# A nanobody against an AraC family regulator

Our target was an AraC family transcriptional regulator from Cytophagales, possibly just one domain of it, and our binder was a nanobody of 116 residues.

The target sequence: MKLLSITDFKDYSFDKKCDVVTIYSNYIMHREFPNGKAYLYHTGSFFIEVLYSSLHRKIQTINAFDDVRMLAPYAETVSLADLNF

The starting nanobody: QVQLVESGGGLVQPGGRLRLSCAASGFTLIPSQMQWYRQSPGTERELVAAIIFVIGLRDYGDSVKGRFTISRDNAKTTVYLEMNSLKPEDTATYYCSALYNRRDYWGRGTQVTVSS

The two are predicted to dock like this:
């Protein structure tokens, strides 16, 4: 079983990155921001973030990272009520 | 070469229904998204509906929400626009477009006319 490396992913074309998101990753969550949405996925080895622009009505970027500190914006969308019961 | 061919337009009475089809060919990978735009003479092209395949998002223009539905054929690169409760202001040329390799591709359009 071959694991996809983040380095190989970063060199893929835009459309090939979309295929990896669709076929080889699992959706985790999304977050909204002014004029857009960010969708978070995981491949088993690294995270993929897909940024959708509601202004341009299209995907702007597909970024990959394996540094968990990059997850901070997603932690901020978790309700404090869900954490403090 | 990439081609997008729209079909299903026509003349319909207010309150009627139409289904537009967009057959896509010449793509080696599935486009990241496909959409419908429309344009009446003297106006700017406006988004009607979009389907963003990679994130599973369907997005609609405000004037058509609740009346129109975008969908696709899972076995083919064909996208549909189901148009219900049609109004005279929906009269326009409807264009299919696809985002592929970060470029927009366009069909030639199909005419929809809603008139009593």
């Amino acid at each position: 079983m071959k694991l996809l490396s983040i380095t190989d992913f970063k060199d893929y074309s835009f459309d090939k990155k979309c295929d990896v998101v669709t076929i080889y990753s699992n959706y985790i969550m999304h977050r909204e921001f002014p004029n857009g949405k960010a969708y978070l996925y995981h491949t088993g080895s690294f995270f993929i973030e897909v940024l959708y622009s509601s202004l341009h009505r299209k995907i702007q970027t597909i970024n990959a990272f394996d540094d968990v500190r990059m997850l901070a914006p997603y932690a901020e969308t978790v309700s404090l009520a869900d954490l403090n019961f | 070469q990439v081609q997008l061919v729209e079909s299903g337009g026509g003349l319909v009475q207010p309150g009627g229904r139409l289904r537009l089809s967009c057959a896509a060919s010449g793509f080696t990978l599935i486009p990241s998204q496909m959409q419908w735009y429309r344009q009446s003479p003297g106006t700017e092209r406006e988004l009607v509906a979009a389907i963003i395949f990679v994130i599973g998002l369907r997005d609609y223009g405000d004037s058509v929400k609740g009346r129109f539905t975008i969908s696709r054929d899972n076995a083919k690169t064909t996208v549909y626009l189901e148009m219900n409760s049609l109004k005279p202001e929906d009269t326009a040329t409807y264009y299919c477009s696809a985002l592929y390799n970060r470029r927009d591709y366009w069909g030639r359009g199909t005419q929809v006319t809603v008139s009593s």

The site had two main parts. Helical residues supplied F14, D15, K16, C18, D19, V21 and T22, with S13 in an adjoining loop. Strands supplied K37, Y39, Y41, V50, Y52 and the run of R57, K58, I59 and Q60. Numbering is sequential along each chain and follows no antibody scheme.

Every structure and outcome here was computed, and none was measured. A script chose the swaps, and each candidate was compared with the best design up to that point, which I'll call the parent.

## CDR2 across the strands and helix

We began with D59G in the binder's CDR2, and dropped it: it was predicted to bind the target far worse. The aspartate had hydrogen-bonded to target Y52 and both packed against and formed a salt bridge with target R57. Glycine has no side chain for either job, and the candidate could not be placed on the target with confidence.

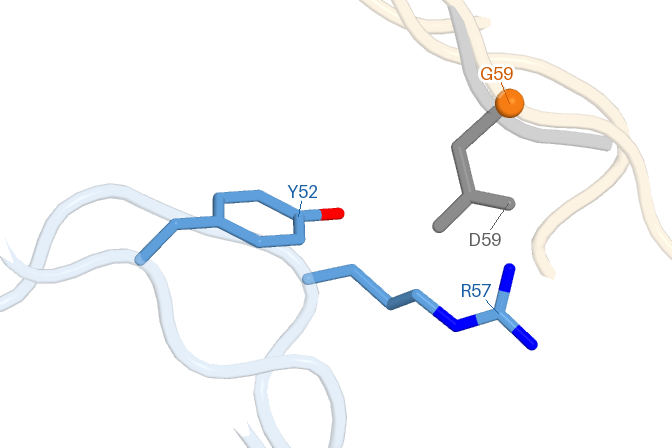
D59G laid onto the parent's pose near target Y52 and R57, with the old side chain in gray, the new one in orange and target residues in blue. Here and below, any dashes link polar atoms that lie close in one sampled model; the discussion ignores those that don't recur across predictions.

Compared with the parent, the binder carrying I52S showed essentially no change in predicted affinity. The isoleucine had rested against target Y52 and I59, whereas serine only grazed I59. That packing was apparently dispensable, but with nothing gained, the parent stayed.

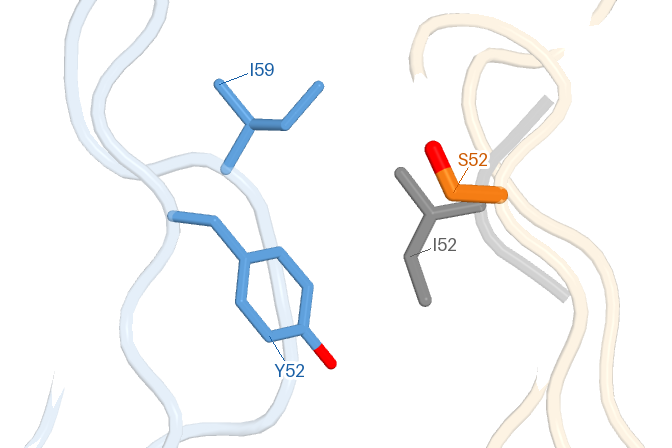
I52S with target Y52 and I59.

Carrying D59A, the binder was expected to attach far less firmly. Alanine's methyl group can neither accept a hydrogen bond from target Y52 nor pair with target R57, and no reliable pose emerged. This suggested that the trouble with glycine went beyond its flexibility to the missing carboxylate.

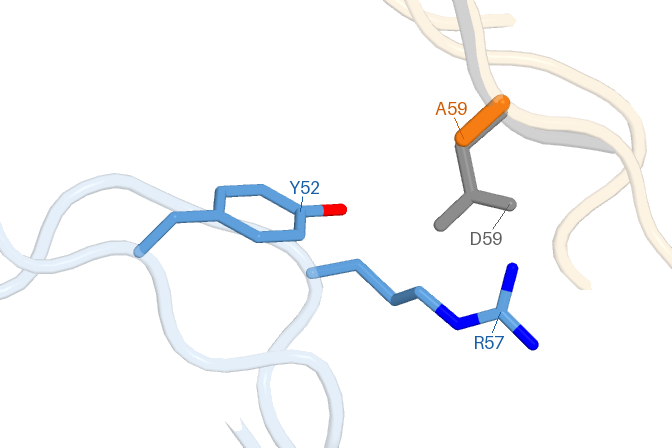
D59A laid onto the parent's pose, beside target Y52 and R57.

With I55L, predicted binding remained about the same, and we kept the parent. The isoleucine had packed on target Y39, V50 and Y52. Leucine held those contacts and also reached target Y41, while binder V54 lost touch with target I59. Two aliphatic side chains of equal size seemed to suit this largely aromatic patch equally well.

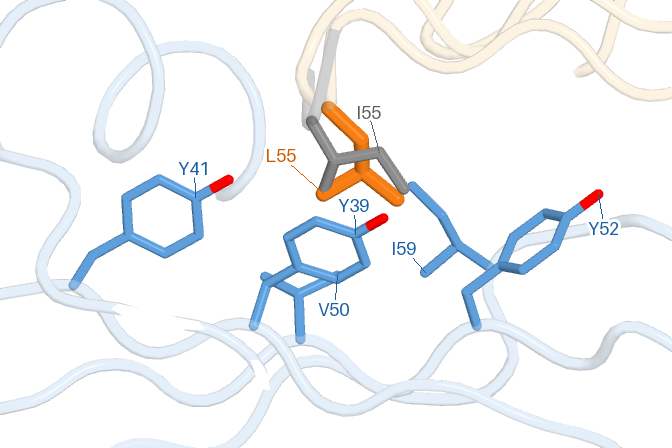
I55L among target Y39, Y41, V50, Y52 and I59.

Next the binder was altered by V54Y, and its modelled grip loosened sharply. Valine had sat against target C18, V21 and I59, where helix and strand meet. The tyrosine candidate had no convincing pose, plausibly because the ring was too large for that space.

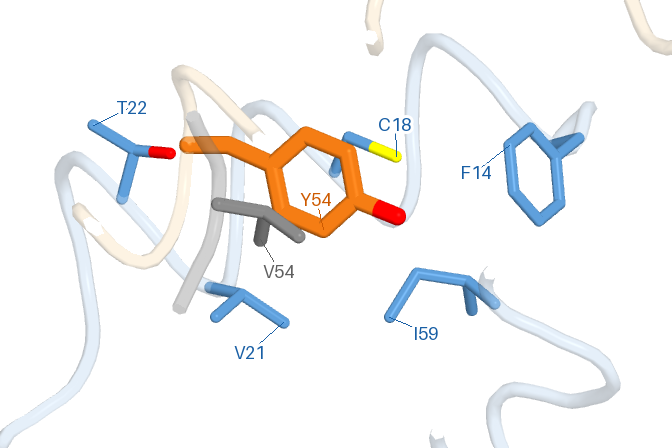
V54Y with target F14, C18, V21, T22 and I59.

The G56K variant was a keeper, predicted to bind the target better. Neither the glycine nor the lysine made a steady contact with the target, so the contacts did not explain the gain. Replacing a flexible glycine may have steadied CDR2, though that is conjecture. This candidate became the parent, and K56 was carried forward.

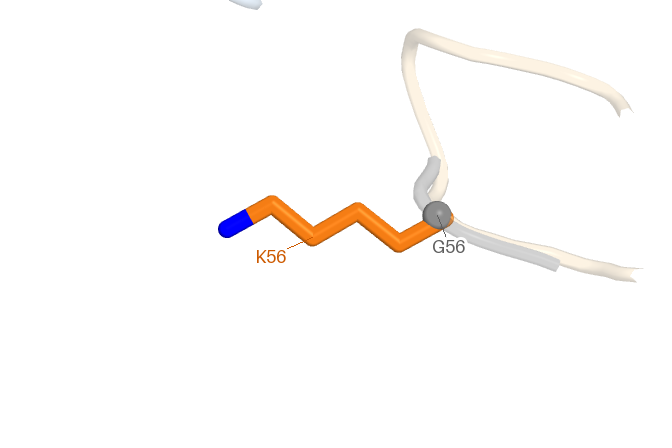
G56K, with no target residue close enough to be drawn.

Against this new parent, V54A showed about the same predicted affinity. Valine had packed on target C18, V21 and I59, and in this model its backbone hydrogen-bonded to target Y41. Alanine retained only C18 and V21, while binder S32 picked up target F14. The position seemed to tolerate shrinking much better than growing. We stayed with valine.

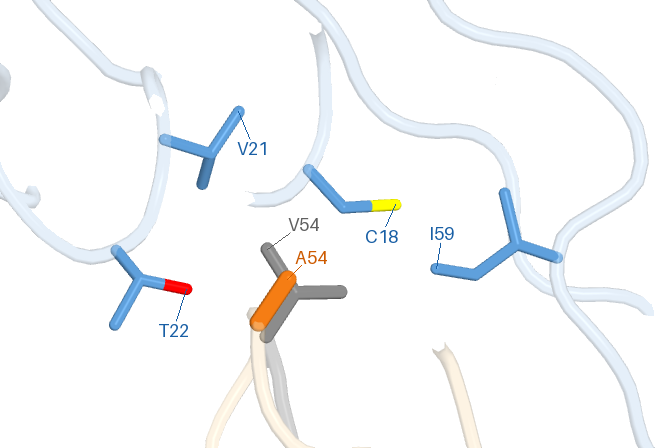
V54A with target C18, V21, T22 and I59.

With I52Y, the binder was expected to hold on less firmly. The tyrosine gave up isoleucine's contact with target I59, but packed on target Y52 and R57 and hydrogen-bonded to Y52 and the R57 backbone. Binder I30 and V54 also gained contacts, with target T22 and V50 respectively. So a richer set of contacts did not mean a better design; perhaps accommodating the ring shifted the loop unfavorably.

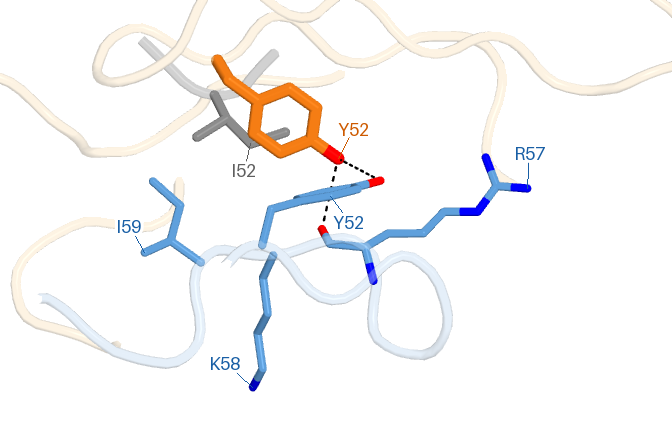
I52Y with target Y52, R57, K58 and I59.

## CDR2 around the target's tyrosines

For I55K, predicted binding deteriorated severely. Isoleucine's fit against target Y39, V50 and Y52 gave way to a complex that could not be modelled with confidence. The likely cost was putting a charged group into a patch that had accepted the nonpolar isoleucine and leucine.

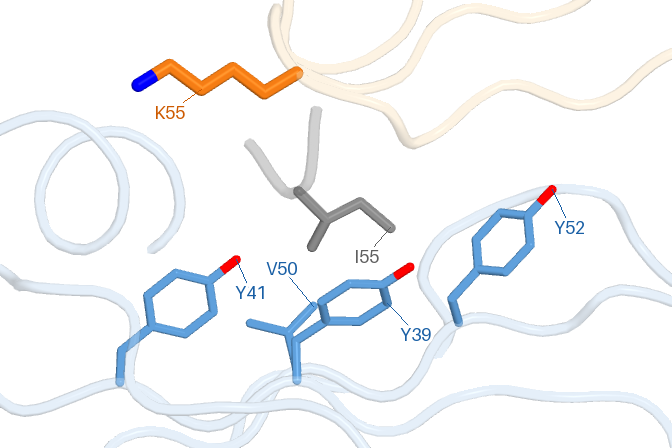
I55K laid onto the parent's pose, among target Y39, Y41, V50 and Y52.

D59G then came up again, now alongside K56, and the computed grip was once more much looser. This time there was a pose to inspect, and the glycine made no steady target contact in it. The hydrogen bond to target Y52 and the salt bridge to target R57 were gone, and K56 evidently could not compensate.

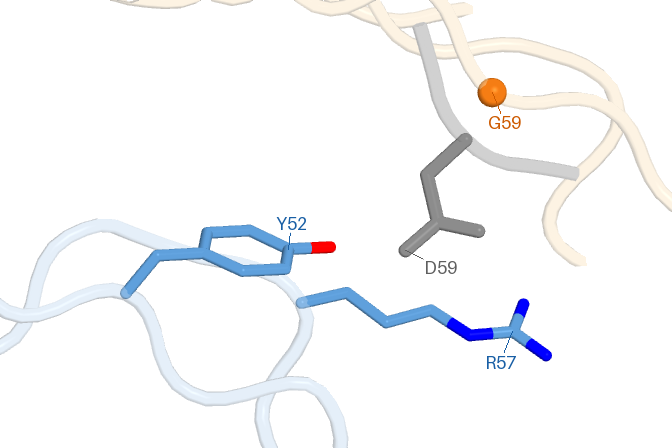
D59G with target Y52 and R57.

The L57W variant was dropped, as it was predicted to bind worse. The binder's leucine had leaned on target Y52, and tryptophan kept that contact while extending to target K37. The contacts gave no clear reason for the loss, though the bulky ring may have fitted less comfortably.

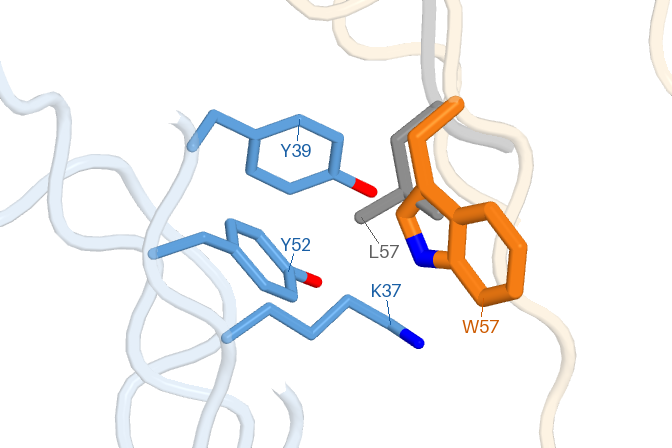
L57W with target K37, Y39 and Y52.

Relative to the parent, the binder carrying D59L showed a large loss of predicted affinity. Leucine is roughly aspartate's shape, but lacks the oxygens and the charge that engaged target Y52 and R57, and it yielded no trustworthy pose. Together with glycine and alanine, it argued that filling the space was not enough, and that the polar chemistry mattered.

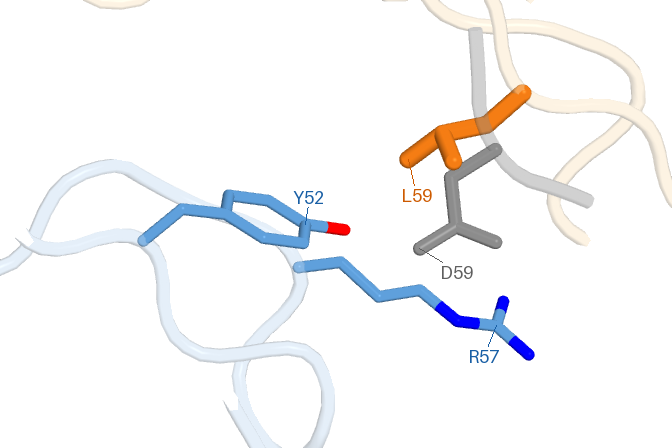
D59L with target Y52 and R57.

Carrying I55F, the binder was modelled as attaching far less firmly. An aromatic ring might seem a natural partner for target Y39, V50 and Y52, where isoleucine had packed, yet this candidate never settled into a confident pose. Being hydrophobic was apparently insufficient, and the patch probably needed the size and shape of a branched aliphatic side chain too.

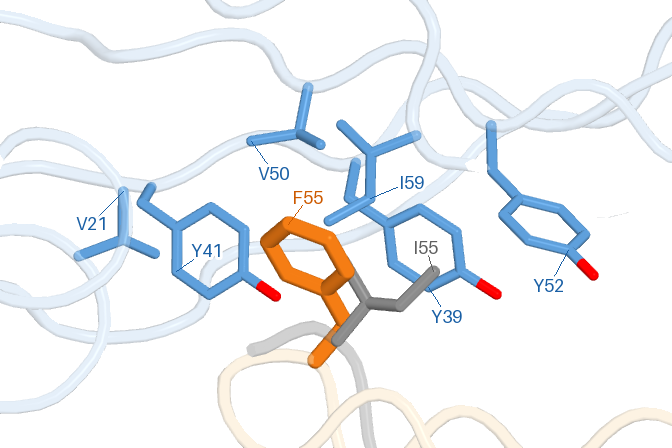
I55F among target V21, Y39, Y41, V50, Y52 and I59.

## CDR3 and the neighboring surface

With L99E, in CDR3, predicted binding improved. In the parent, the leucine only brushed target D15. Glutamate formed a salt bridge with target K58, and binder S32 gained packing on target F14. The likeliest reading is that an underused nonpolar side chain had given way to a charge that complemented the target. The binder with K56 and E99 became the parent.

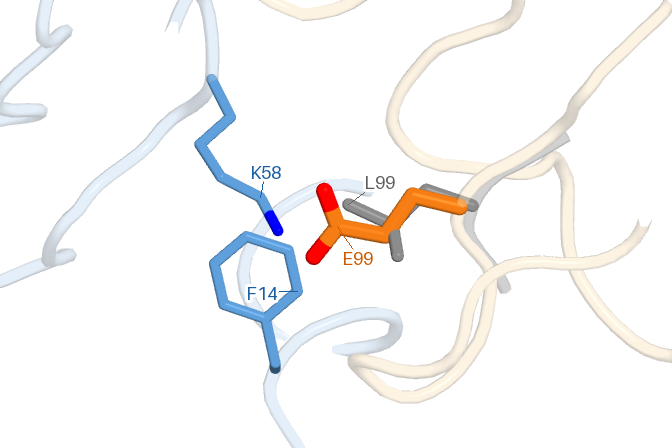
L99E with target F14 and K58.

The binder was then altered by R102I, which greatly loosened its predicted grip. Arginine had packed on target F14 and hydrogen-bonded to the backbone of target I59 and Q60. Isoleucine, shorter and without side-chain donors, made no steady contact. Binder D59 also lost its packing on target R57, and binder Y100 its packing on target D15, suggesting that the arginine helped seat the wider interface.

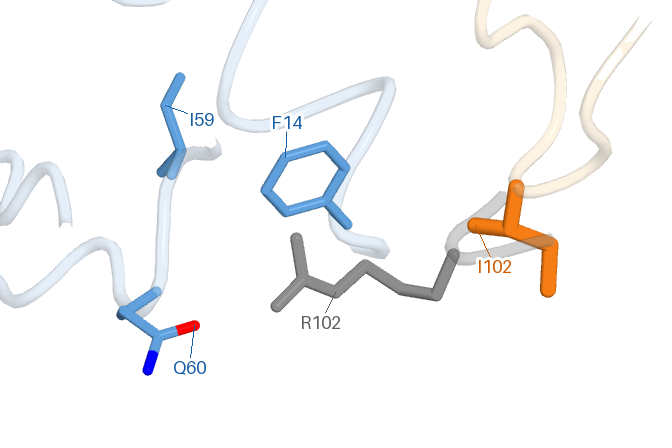
R102I with target F14, I59 and Q60.

The R58I variant, in CDR2, brought no real gain or loss in predicted binding. Neither side chain touched the target steadily, which fitted the indifference to so large a chemical change. The parent kept its arginine.

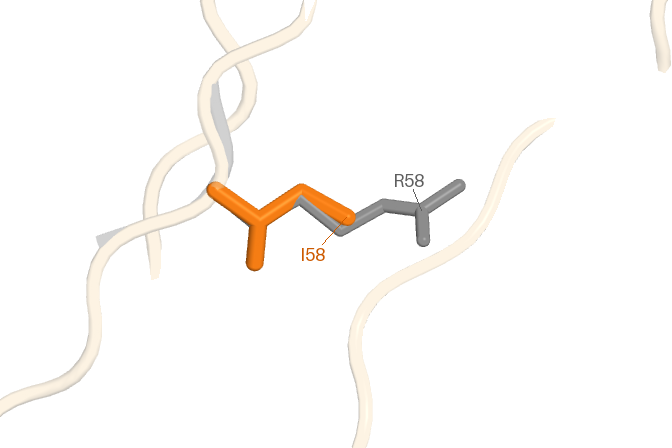
R58I, with no target residue near enough to be drawn.

Back in CDR3, the binder carrying N101E showed little change in predicted affinity and was not taken forward. The backbone hydrogen bond to target D15 survived, as it could with many side chains. Glutamate added a hydrogen bond to target S13 and packing on D15, but also brought its negative charge close to that aspartate. The benefit and the repulsion may have cancelled.

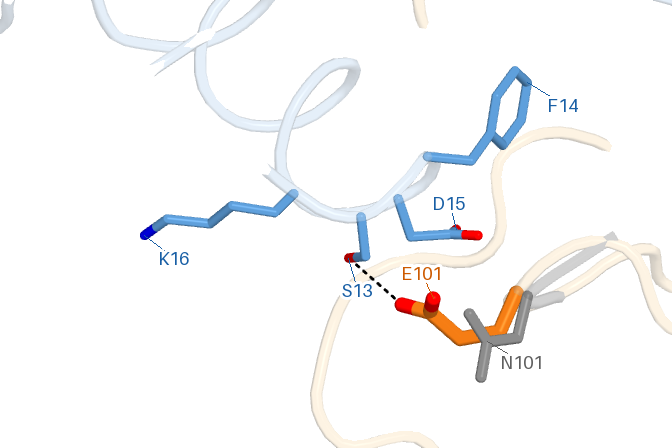
N101E with target S13, F14, D15 and K16.

## CDR2 beside the target's I59

With I52D, the binder was expected to attach far less firmly. Aspartate kept isoleucine's packing on target I59 but lost target Y52. Binder Q33 traded its hydrogen bond to the target's R57 backbone for one to the I59 backbone, binder Q33 and V54 both gained packing on I59, and binder S32 let go of target F14. Since the small, neutral serine had been tolerated here, the probable problem was a charge pressed against a nonpolar surface.

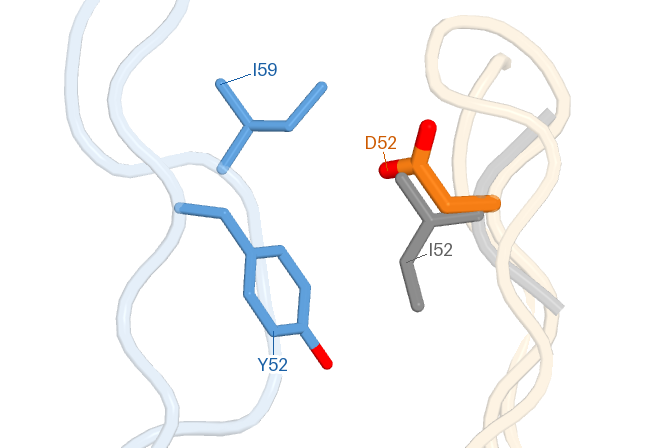
I52D with target Y52 and I59.

## The whole interface

The best design overall was G56K/L99E. It was predicted to bind far better than the starting nanobody, although its modelled interface was only moderately confident.

Its sequence: QVQLVESGGGLVQPGGRLRLSCAASGFTLIPSQMQWYRQSPGTERELVAAIIFVIKLRDYGDSVKGRFTISRDNAKTTVYLEMNSLKPEDTATYYCSAEYNRRDYWGRGTQVTVSS

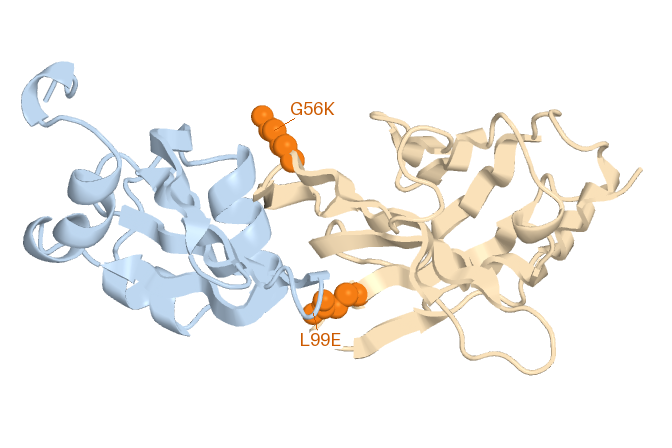
The final complex, with the target in pale blue, the binder in pale orange and the side chains changed by G56K/L99E as orange spheres.

So what did this target want? The predictions favored two polar anchors on the binder. One was D59, a carboxylate engaging target Y52 and R57. The other was R102, long enough to lie on target F14 and donate hydrogen bonds to the backbone of target I59 and Q60. Every replacement tried at either position was very costly. They also favored an acidic residue at binder position 99, opposite target K58, and lysine over glycine at 56, for reasons the contacts left open.

In the nonpolar part of the interface, the predictions favored modest size. Binder position 55 needed a branched aliphatic side chain, isoleucine or leucine, against target Y39, V50 and Y52. Position 54 took valine or alanine against target C18 and V21, and position 52 took isoleucine or serine. Positions 58 and 101 each tolerated the one swap tried, while the CDR1 contacts went untested.

What the predictions warned against was removing either anchor, putting aspartate at binder position 52 or lysine at 55, and crowding CDR2 with aromatic rings, which fared worse at 52, 54, 55 and 57 even where they added contacts.